Client: The target is a bacterial Rrf2 family transcriptional regulator.

Target sequence: MNLSTKGRYGLRAMVELALHYGEGPILLKEIAKRQEISEKYLEQLIIPLKIASMVKSTRGAHGGYELTVPPEQIKVYEVIQVLEGSLAPVGCIDNPTICPRSSTCVTRDLWMRMKQSMVKVLNSITLAELAEQQKSRQRTGNLMYHI

Starting minibinder: SAALKRRIRRMIAAARRAEENGEDVADKLDEEGNDADIEGMDVDDMSPEQQLRAQVRHHKKLPPEVFRRFLERRLRLLQ

Consultant: Every structure and effect on binding here is a computed prediction, not a measurement.

Client: What does D42E, in a binder loop, do?

Consultant: It is predicted to bind about as well as the starting design, which remains the reference. D42 only grazes the target's K50, and the longer glutamate finds no lasting partner, so little seems to be at stake.

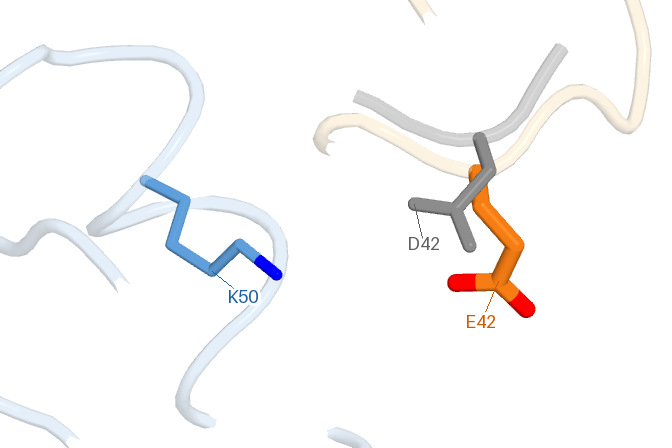
D42E beside the target's K50, with the old side chain gray, the new one orange and the target's residues blue. Each close-up shows one of several predicted models, with close polar atoms joined by dashes; some don't hold up in repeat predictions, and the text doesn't count them.

Client: And D45L, in the same loop?

Consultant: The prediction is level, so D45 stays. Leucine gives up a salt bridge to the target's R59 and hardly reaches that residue, suggesting this charge pair contributes little.

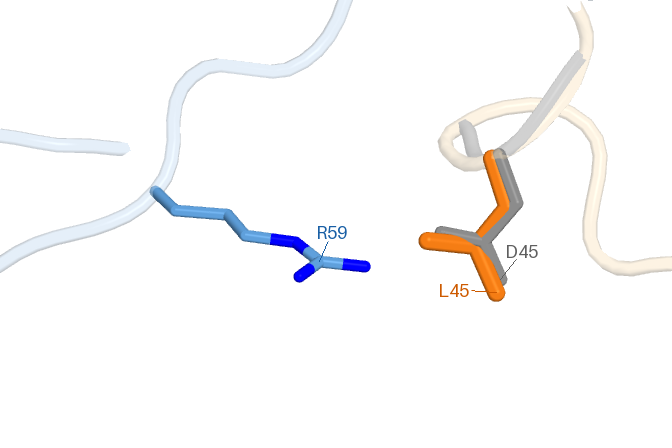
D45L with the target's R59.

Client: What about R73Y, in helix 3?

Consultant: Another tie in the prediction, and it is not kept. Both side chains lie against the target's V69 and hydrogen-bond to its Q73 backbone. Tyrosine trades the salt bridge with target E78 for a hydrogen bond and adds packing on target S53 and M54. Neighbouring binder residues gain contacts too, so gains and losses may cancel.

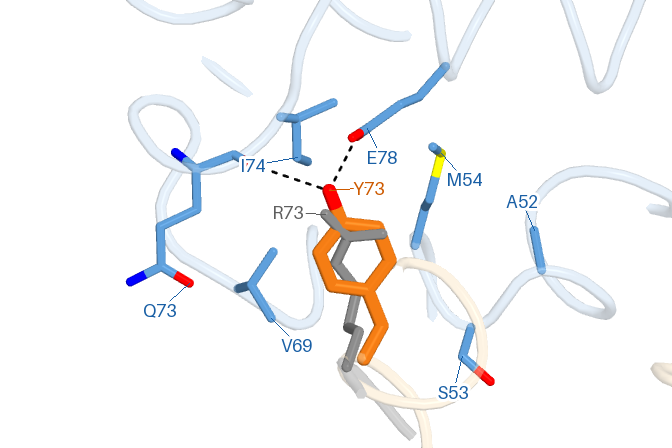
R73Y among target residues S53, M54, V69, Q73 and E78.

Client: How does H59F, in helix 2, fare?

Consultant: It comes out far ahead in the prediction and becomes the reference. Histidine rests on the target's A52, whereas phenylalanine reaches I51 and V82 as well. A larger, nonpolar ring probably suits this hydrophobic patch better than a polar one. The binder's Q55 also gains a hydrogen bond to the target's I51 backbone, and its F70 settles against target A52.

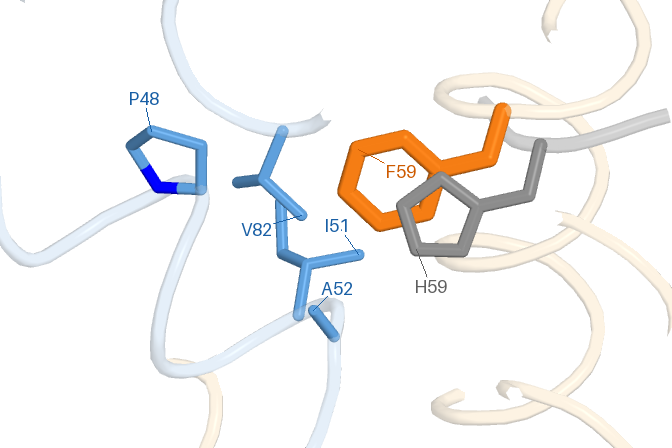
H59F with target residues P48, I51, A52 and V82.

Client: What happens with F70E, in helix 3?

Consultant: This variant is predicted to bind far worse and is dropped. F70 covers the target's A52, M54 and V82, which glutamate scarcely meets. The likely cost is a charge on a greasy surface, together with lost packing. The binder's L62 and P63 also come away from target Q81, although its R69 gains a hydrogen bond there.

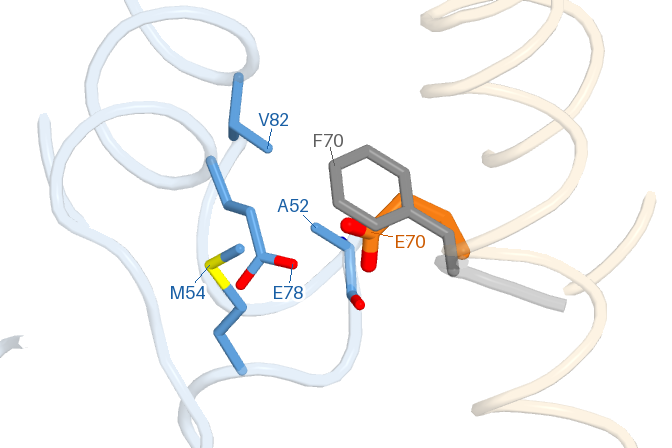
F70E with target residues A52, M54, E78 and V82.

Client: And the loop substitution D44N?

Consultant: Predicted binding hardly moves, so the reference stands. Asparagine loses the salt bridge to the target's K50, but keeps the hydrogen bond to its S57 and adds one to that residue's backbone, which may compensate.

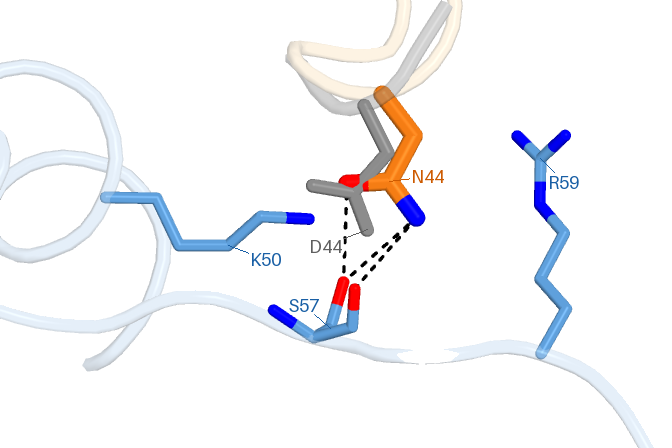
D44N near target residues K50, S57 and R59.

Client: What about L62A, in the loop between helices 2 and 3?

Consultant: It comes out behind in the prediction, and L62 stays. Leucine leans on the target's Q81, while alanine makes no stable contact. The hydrogen bond from binder Q55 to the target's I51 backbone also disappears. Either loss could contribute.

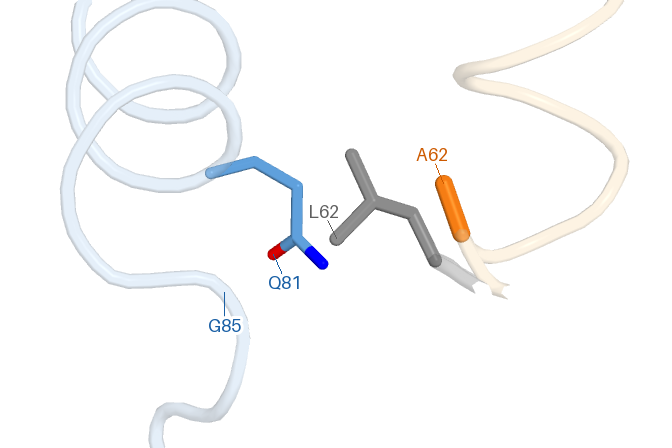
L62A with the target's Q81 and G85.

Client: How about L77M, in helix 3?

Consultant: It is predicted to bind worse and is set aside. In the reference, leucine only skims the target's S53, T68 and V69, while methionine sits against S53. These contacts do not explain the decline.

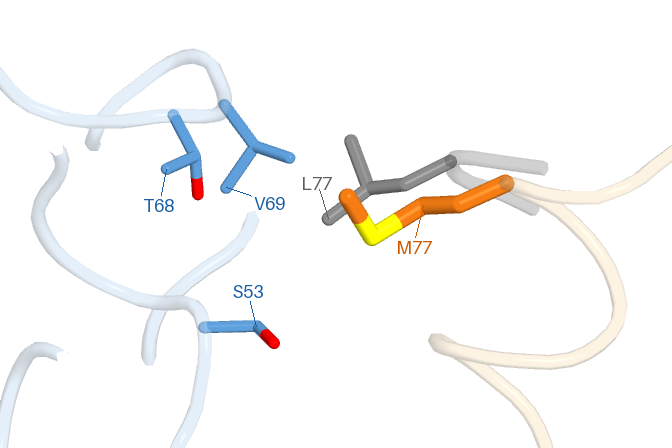
L77M near target residues S53, T68 and V69.

Client: What does H58K do, in helix 2?

Consultant: The prediction puts it ahead, so it joins H59F in the reference. Histidine touches the target's I51, and lysine spans both I51 and P48. No salt bridge appears, so the benefit may come from lysine's flexible hydrocarbon stem lying along these nonpolar residues.

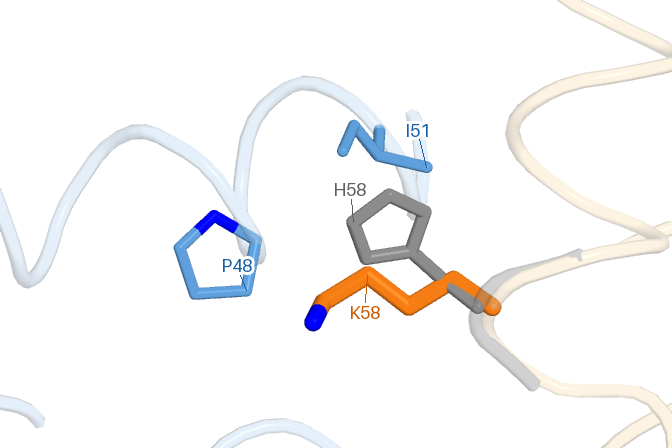
H58K with the target's P48 and I51.

Client: And F70L?

Consultant: This variant is predicted to bind better and is carried forward as the reference. Leucine keeps the packing on the target's A52 and V82 but gives up M54 and E78, and binder Q55 loses its hydrogen bond to the target's backbone. Lost contacts alone do not explain a gain. Perhaps a smaller side chain that is still nonpolar fits more comfortably.

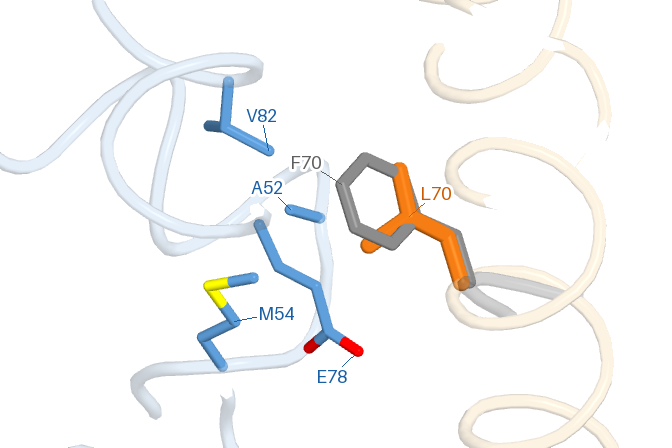
F70L among target residues A52, M54, E78 and V82.

Client: What about L70Y at that position?

Consultant: It falls far behind in the prediction, so leucine stays. Tyrosine leaves the target's A52, lies against its M54, E78 and V82, and hydrogen-bonds to the E78 backbone. Meanwhile binder F59 loses target P48, and binder P63 loses target Q81. The bulky ring with its polar hydroxyl may unsettle the surrounding packing, consistent with this site preferring something compact and nonpolar.

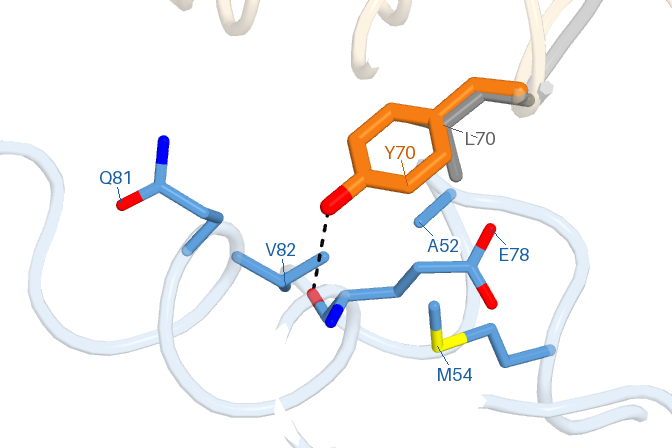
L70Y with target residues A52, M54, E78, Q81 and V82.

Client: How does L62F fare?

Consultant: Predicted binding is worse, and the substitution is discarded. The ring extends beyond the target's Q81 to V82 and G85, but binder V43 loses target I51 and binder F59 loses target P48. Accommodating more bulk here may shift the binder at a cost elsewhere.

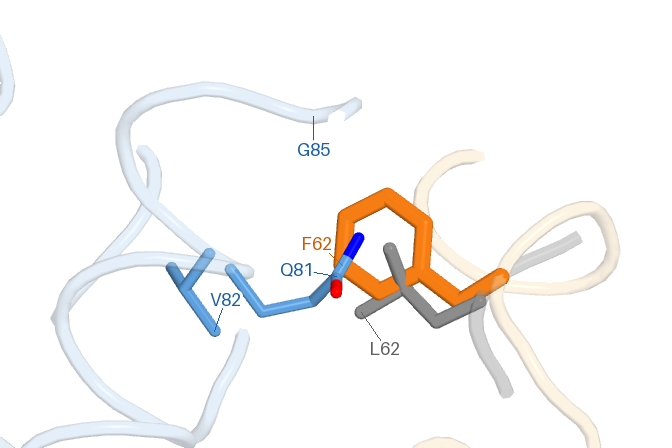
L62F beside target residues Q81, V82 and G85.

Client: And Q55M, in helix 2?

Consultant: It ties with the reference in the prediction, so Q55 remains. Methionine turns a glancing contact with the target's I51 and A52 into closer packing. That suits their nonpolar character but apparently adds little.

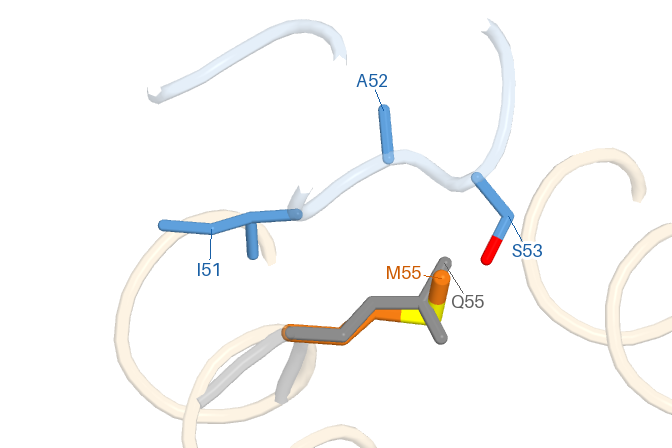
Q55M near target residues I51, A52 and S53.

Client: What happens with K58M?

Consultant: There is no clear predicted change, and K58 is retained. Methionine covers the target's P48 and I51 as lysine does, and binder A54 gains contact with I51. This supports the idea that a long, flexible chain matters more here than a positive charge.

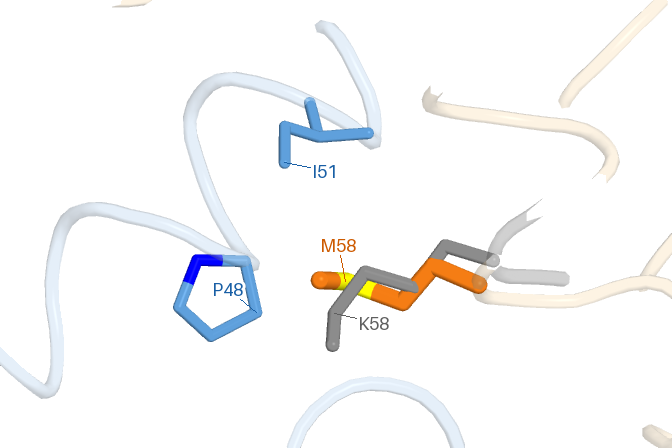
K58M with the target's P48 and I51.

Client: How about D44Q?

Consultant: It comes out even in the prediction, leaving the reference as it is. Glutamine keeps the hydrogen bond to the target's S57 and rests against its R59, but the salt bridge to its K50 goes, and binder V43 slips off target I51. As with asparagine, the charge seems dispensable.

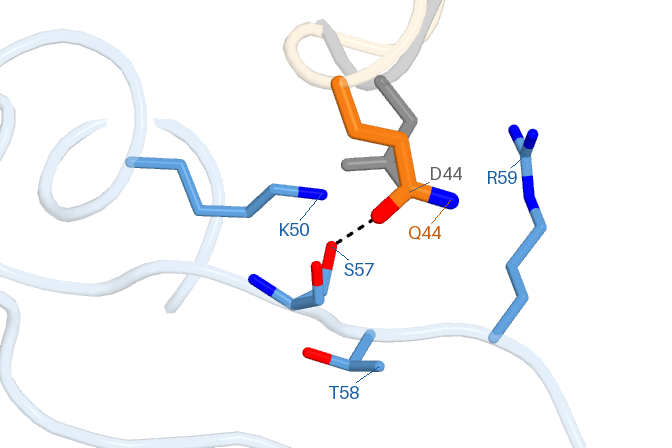
D44Q among target residues K50, S57, T58 and R59.

Client: And L62S?

Consultant: It is predicted to bind about equally well and is not adopted. Serine loses leucine's contact with the target's Q81, and binder F59 parts from target P48. Alanine also loses Q81 yet falls behind, albeit against an earlier reference. The contacts do not account for the difference, so this packing on Q81 cannot be called essential.

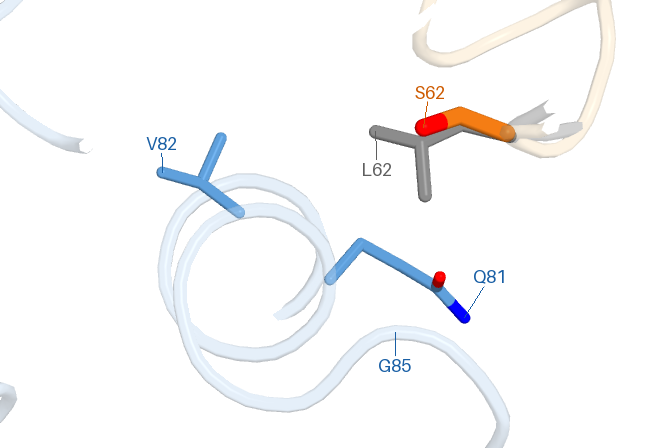
L62S near target residues Q81, V82 and G85.

Client: Which design is best overall?

Consultant: H58K+F59 with L70 in place, that is, H58K+H59F+F70L relative to the start. It is predicted to bind far better than the starting design, and its interface is modelled with confidence.

Its sequence: SAALKRRIRRMIAAARRAEENGEDVADKLDEEGNDADIEGMDVDDMSPEQQLRAQVRKFKKLPPEVFRRLLERRLRLLQ

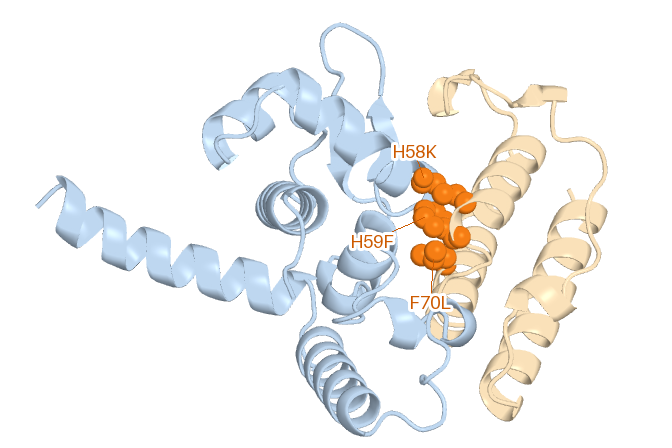
The whole final complex, with the target pale blue, the binder pale orange and the side chains of H58K+H59F+F70L as orange spheres.

Client: What does this target want from a binder?

Consultant: The predictions favor well-fitted nonpolar cover for the target's P48, I51, A52 and V82. On the binder, that means phenylalanine at 59, the largest single gain, a long flexible chain such as lysine or methionine at 58, and a compact hydrophobic residue such as leucine at 70.

Around that core, binder R69 and R73 form salt bridges with target E78, and binder R74 hydrogen-bonds to target S53 and the I51 backbone. Binder V43 lies against target K50 and I51, and binder V66 against target Y77 and Q81. Of these binder positions, only 73 is varied, so the needs of the others are unknown. The salt bridges from binder 44, 45 and 73 can each be given up with little predicted effect.

The predictions argue most strongly against glutamate or tyrosine at binder position 70, and also against alanine or phenylalanine at 62 and methionine at 77. Extra contacts do not reliably help, especially when a bulkier side chain gains them while packing is lost elsewhere.